The target, a bacterial four-helix bundle protein: MTLSIEVYRATSRFPVSERYGLTSQVRRAAVSVPSNIAEGFGREDTPDMLRFFRIARGSLFELRTQLLIARKLEFLPADDAPTELIEETDRVLQALIRSLQPDKPRPRHDKHPATTIELEVP

The starting design, a 93-residue minibinder: MSEEEEEEEEERERALLREILINHVVEEAAGPTLRFVSGDLSEEEYERIVAKVVKKAAEEAKELGLDPEEVEEKALKKQRKAGESFRRVKRRA

Binder helix 1 lies along target V31, P34, I37 and A38 and reaches A95 and L96. Helix 2 meets the target's N-terminal end, while helix 3 covers target F41, M49, L100 and the loop around E44. All structures and binding outcomes here are computed, with nothing measured in a lab. Every change is to the binder, and the parent is the best design so far.

Could E27R with L34F weaken the interaction?

Result: Yes, the predicted weakening is large. Like the glutamate, R27 touches target I37 and hydrogen-bonds to T89, but it loses P34. F34 leaves target A95 and L96 for S99. Both helix 1 positions give up nonpolar packing, which may explain the drop.

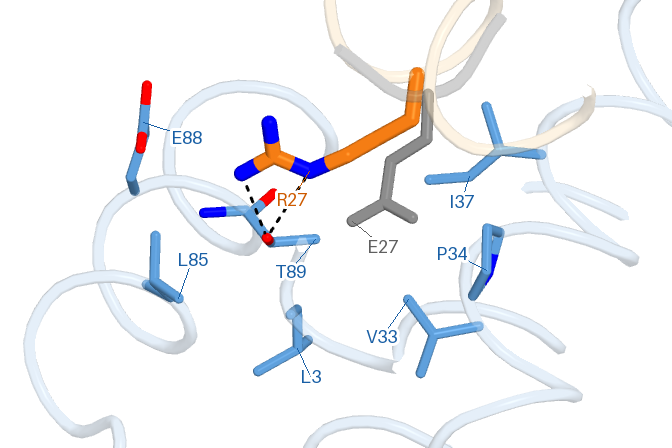
E27R near target P34, I37 and T89, with the old side chain gray, the new one orange and target residues blue. Each close-up shows one of several predicted models, with close polar atoms joined by dashes; the discussion ignores those that don't recur across predictions.

After A30P and G31R, does binding go down?

Result: Yes, it is predicted to fall steeply, and no reliable pose emerges. In the parent, A30 rests on target F41 and G31 grazes V92. Proline lacks the backbone hydrogen a helix needs and may distort helix 1, though arginine could also contribute.

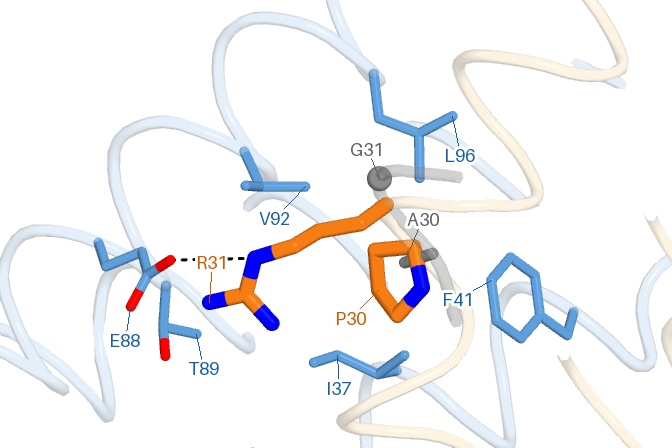
A30P and G31R with target I37, F41, V92 and L96.

Is S85N with K90I an improvement on the parent?

Result: No, the two are predicted to be roughly equal. On helix 3, S85 only brushes the target, whereas N85 hydrogen-bonds to the backbone of target F41. I90 trades lysine's bond to the target S99 backbone for packing on L100.

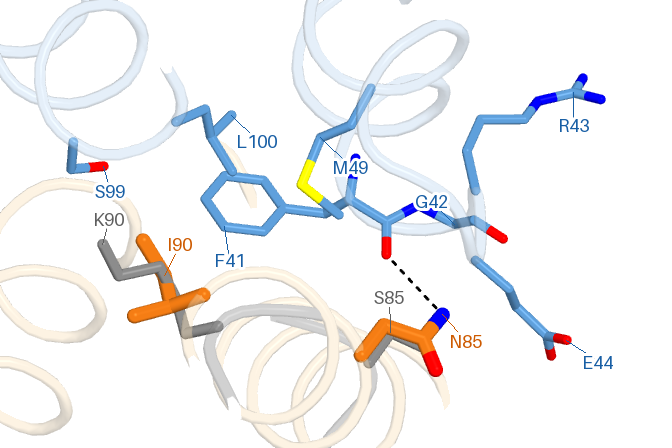
S85N and K90I with target F41, S99 and L100.

Do E27V and L34M make a weaker binder?

Result: Not weaker but stronger, by prediction, and this design becomes the parent. V27 drops the hydrogen bond to target T89 but keeps P34 and I37, nonpolar partners that plausibly suit valine better than a charged group. M34 retains leucine's packing on target A95 and L96. Either change could be responsible.

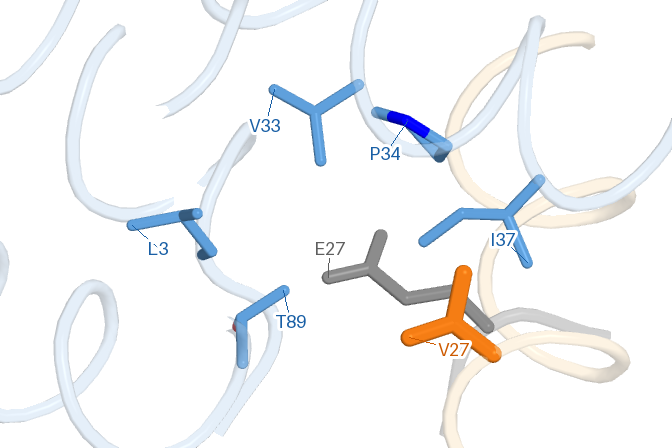
E27V with target P34, I37 and T89.

Could E28K with A93Q loosen the complex?

Result: Unlikely; it should strengthen it, and both changes join the parent. Neither old residue has a steady partner. Now K28 on helix 1 hydrogen-bonds to target T2, and the terminal Q93 to target T46 and the L100 backbone. Binder H24 also gains target L3, S4 and P34. The new bonds may secure opposite ends of the site.

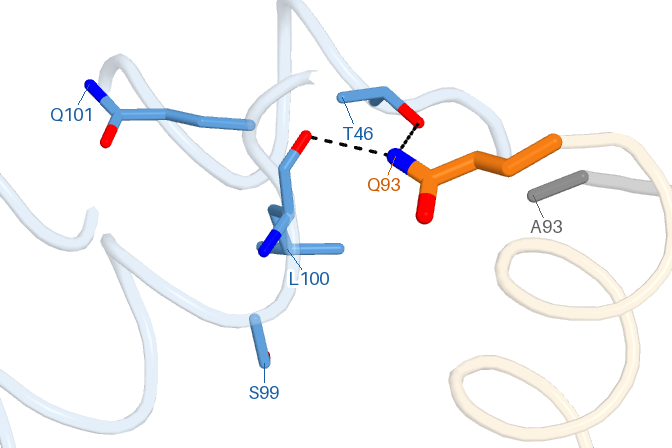
A93Q with target T46 and L100.

Does binding drop after I20A and M34R?

Result: No, it is predicted to stay level. A20 gives up isoleucine's packing on target S4, I5 and V31, and binder L16 also loses V31. Perhaps in compensation, binder L17 settles on target I5 and Y8, and E13 on Y8. R34 still lies against target A95 and L96, presumably through its hydrocarbon stem.

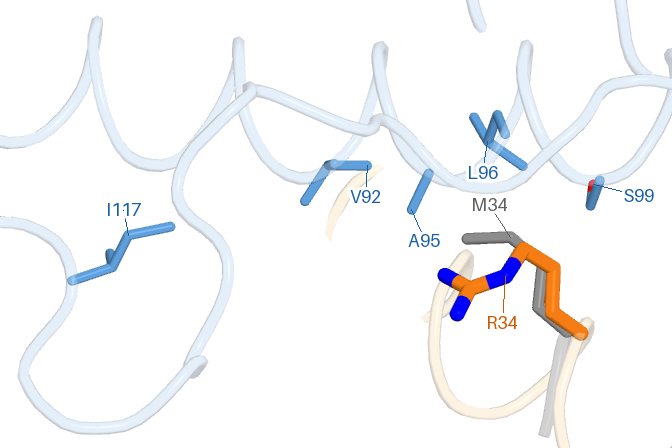
M34R with target A95 and L96.

Would E60Y with A82I improve on the parent?

Result: No, it is a large predicted step backward, with no dependable pose. In the parent, E60 on helix 2 hydrogen-bonds to target T2, and A82 on helix 3 sits against F41. Losing that bond or fitting a branched side chain beside F41 might be the trouble.

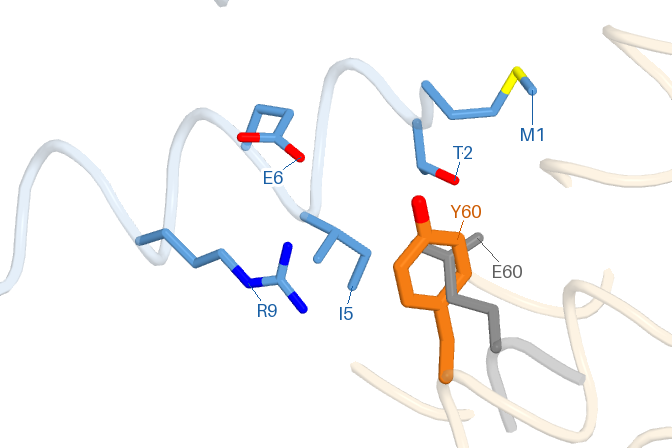
E60Y with target T2, I5 and R9.

Might R35N and K78R make this a weaker binder?

Result: Not weaker, just equivalent in the prediction. Position 35 has no lasting contact either way, and R78 loses only lysine's glancing touch on target A38. Binder S85 gains a bond to the target F41 backbone.

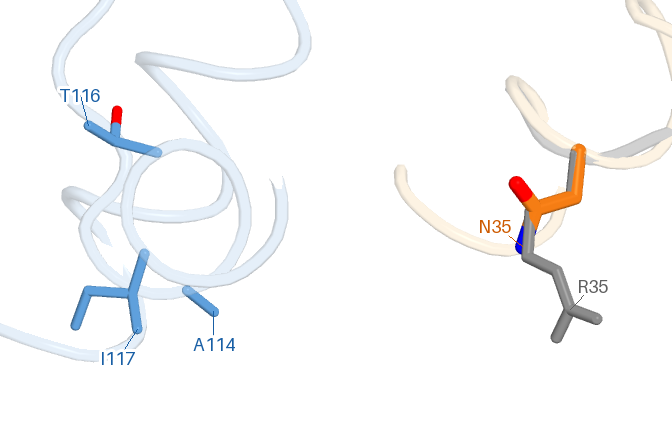
R35N with target A114, T116 and I117.

Could L16H with V26H weaken the interaction?

Result: Yes, it likely does. H16 keeps target V31 and adds a hydrogen bond to Y8. H26 still meets target A38 and F41, but binder A30 loses F41. A larger, polar ring may fit this nonpolar patch poorly, though the two changes are not separated.

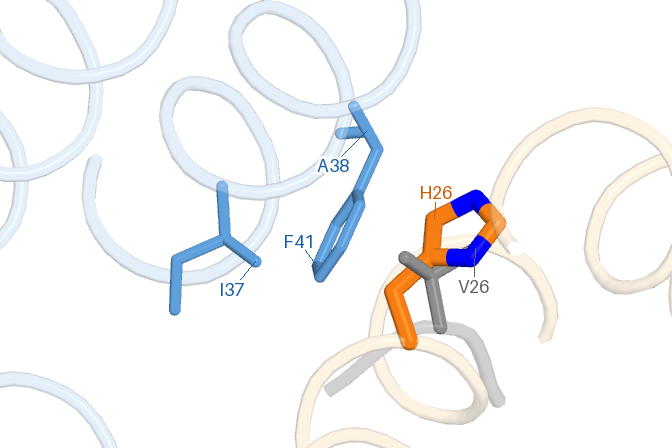
V26H with target I37, A38 and F41.

With V53L and F86Y, does binding go down?

Result: No, it is expected to hold level. Position 53 on helix 2 stays off the target. Y86 keeps target F41 and L100 and gains a hydrogen bond to S99, perhaps offsetting the loss of M49 and L96.

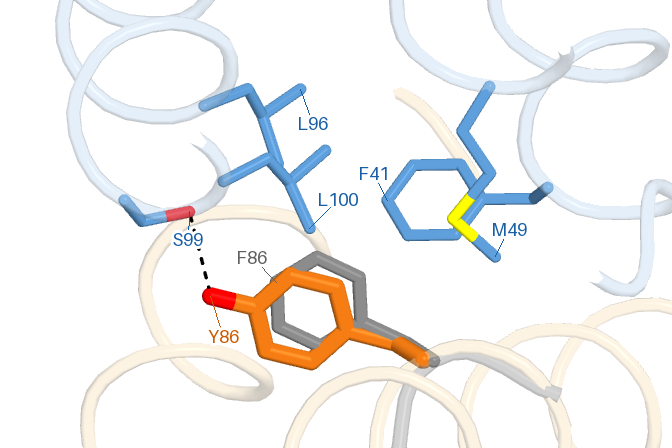
F86Y with target F41, M49, L96, S99 and L100.

Does R35M with R88F beat the parent?

Result: No, they are about equal in the prediction. M35, like arginine, finds no steady partner. F88 replaces the salt bridge to target E44 with packing on that residue, and binder Q93 loses target T46. The salt bridge appears dispensable here.

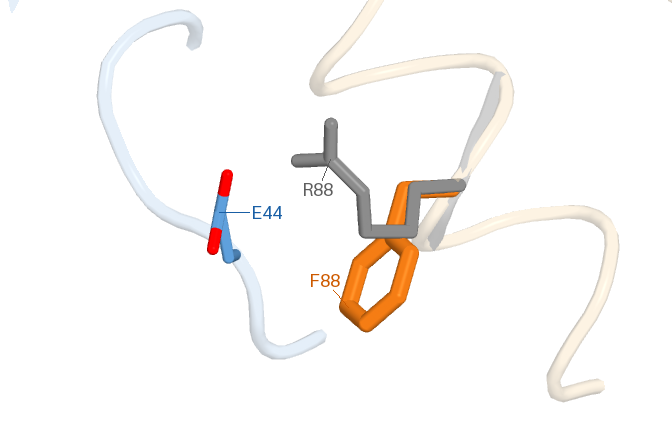
R88F with target E44.

Is the binder weaker with G31L and A82H?

Result: No, its predicted binding is equivalent. L31 reaches target V92, which glycine does not steadily touch. H82 keeps target F41, adds A38 and G42, and hydrogen-bonds to the A38 backbone. Both positions seem to have room, but filling it brings no clear gain.

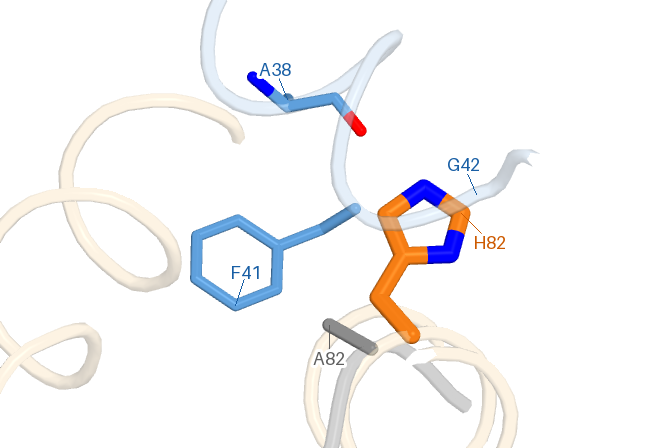
A82H with target A38, F41 and G42.

Could A29P with R88I weaken binding?

Result: Yes, it likely weakens it greatly, and the complex cannot be placed with confidence. A29 has no steady contact, and R88 pairs with target E44. Since F88 does without that salt bridge, another proline within helix 1 is the likelier cause.

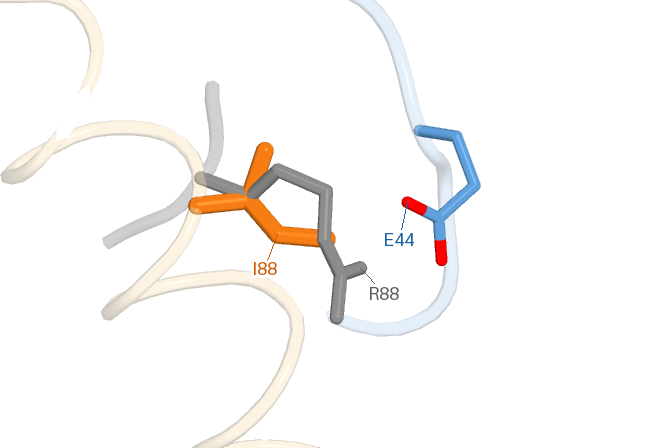
R88I, laid onto the parent's pose, with target E44.

After E60M and V89A, does binding fall?

Result: Yes, the computed fall is large. M60 packs on target I5 instead of bonding to T2, which binder K28 also releases. A89 keeps target M49 but loses valine's contacts with E44, D45 and T46, and binder Q93 loses T46 too. Both ends of the site seem to loosen.

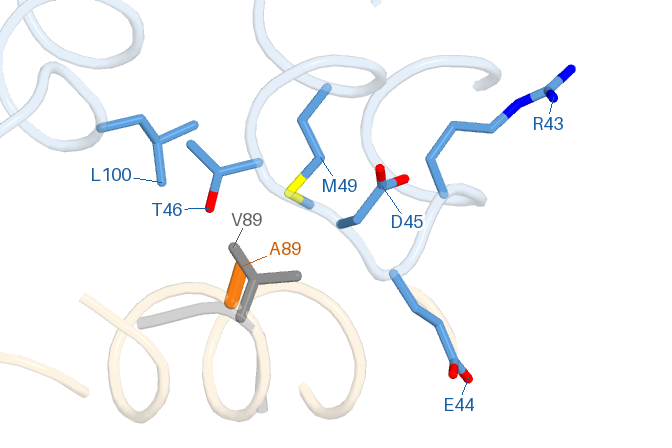
V89A with target E44, D45, T46 and M49.

Is K78R with A82K an improvement?

Result: No, it is predicted to roughly match the parent. R78 again has no steady partner. K82 goes beyond alanine's contact much as histidine does, packing on target A38, F41 and G42 and bonding to the A38 backbone. Size alone therefore seems unlikely to explain the A82I design.

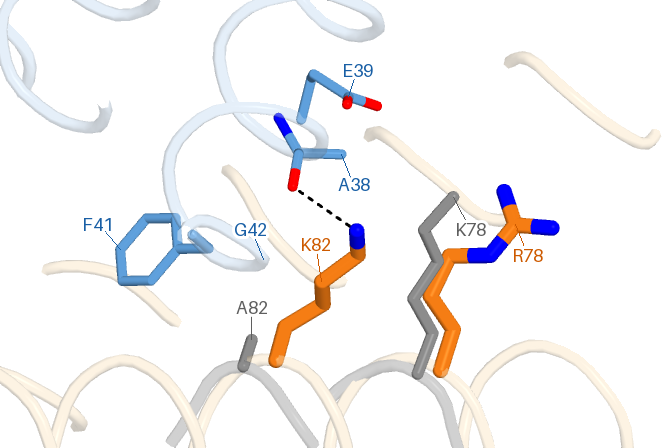
A82K and K78R with target A38, F41 and G42.

Do V27I and Q93K give a weaker binder?

Result: Yes, a weaker one by prediction. I27 keeps valine's partners, target P34 and I37, although binder V26 loses A38. K93 makes neither of glutamine's bonds, to target T46 and the L100 backbone. That loss is a plausible cause, but isoleucine's extra bulk may matter too.

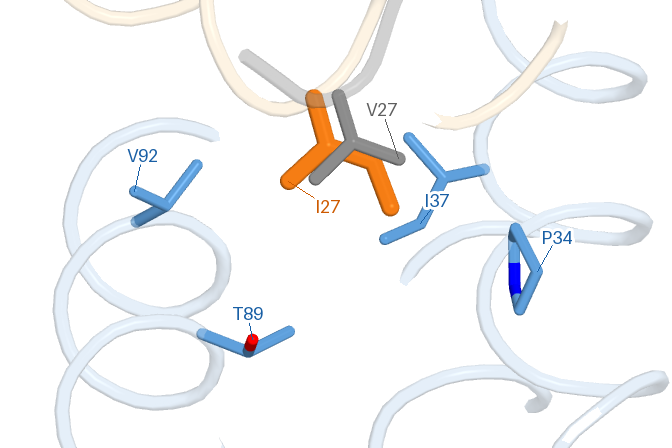
V27I with target P34 and I37.

Could I20Y with K90H weaken the interaction?

Result: Yes, it likely does, by a wide margin. Y20 keeps target S4, I5 and V31 and adds Y8. H90 loses the bond to the target S99 backbone, and binder K28 loses T2. Yet I90 also lacks the S99 bond without apparent cost, so the contacts do not fully explain this drop.

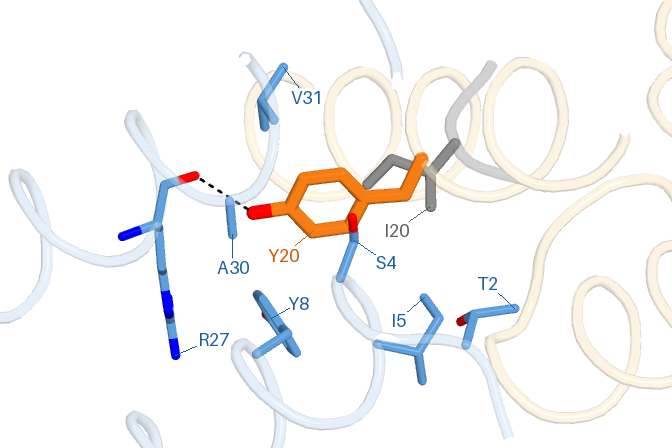
I20Y with target S4, I5, Y8 and V31.

With K52G and S85G, does binding go down?

Result: No, it should stay level. Position 52 on helix 2 has no steady contact before or after. G85 gives up the hydrogen bond that serine makes to target E44 in this parent and only skims M49, suggesting that the bond contributes little.

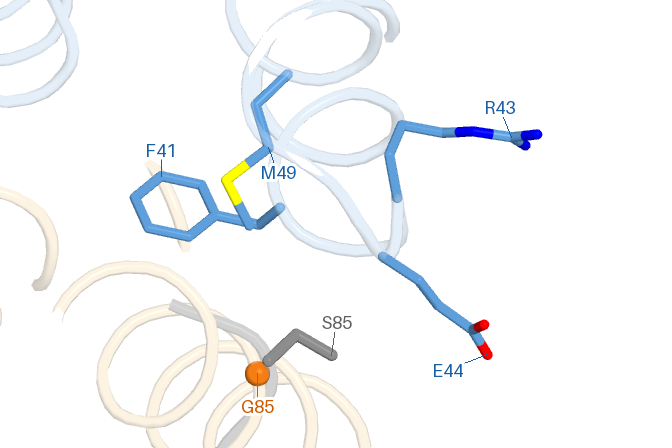
S85G with target E44 and M49.

The best design carries E27V, E28K, L34M and A93Q, has a confidently modelled interface, and is predicted to bind far better than the start: MSEEEEEEEEERERALLREILINHVVVKAAGPTMRFVSGDLSEEEYERIVAKVVKKAAEEAKELGLDPEEVEEKALKKQRKAGESFRRVKRRQ

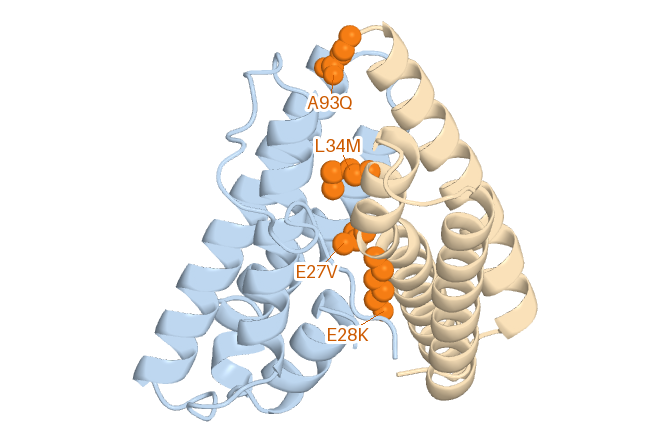
The final complex, with the target pale blue, the binder pale orange and side chains that differ from the start as orange spheres.

What, then, does this target want? Because changes come in pairs, preferences at single positions remain inferences. The predictions favor an unbroken helix 1 with compact nonpolar side chains at 26, 27 and 30 against target P34, I37, A38 and F41, and a flexible chain such as methionine at 34 on target A95 and L96. On helix 3, they favor an aromatic ring at 86 against target F41 and L100, and valine at 89 against the target's E44 loop and M49. At the ends of the site, they favor hydrogen-bonding side chains: K28 and E60 toward target T2, and Q93 toward target T46 and the L100 backbone.

Binder positions 35, 78 and 85 appear tolerant, and extra contacts from 31 and 82 bring no predicted gain. The predictions argue against proline within helix 1, replacing E60 or shrinking V89, and give reason for caution with bulky residues at 20, 26 and 27 or a ring at 34.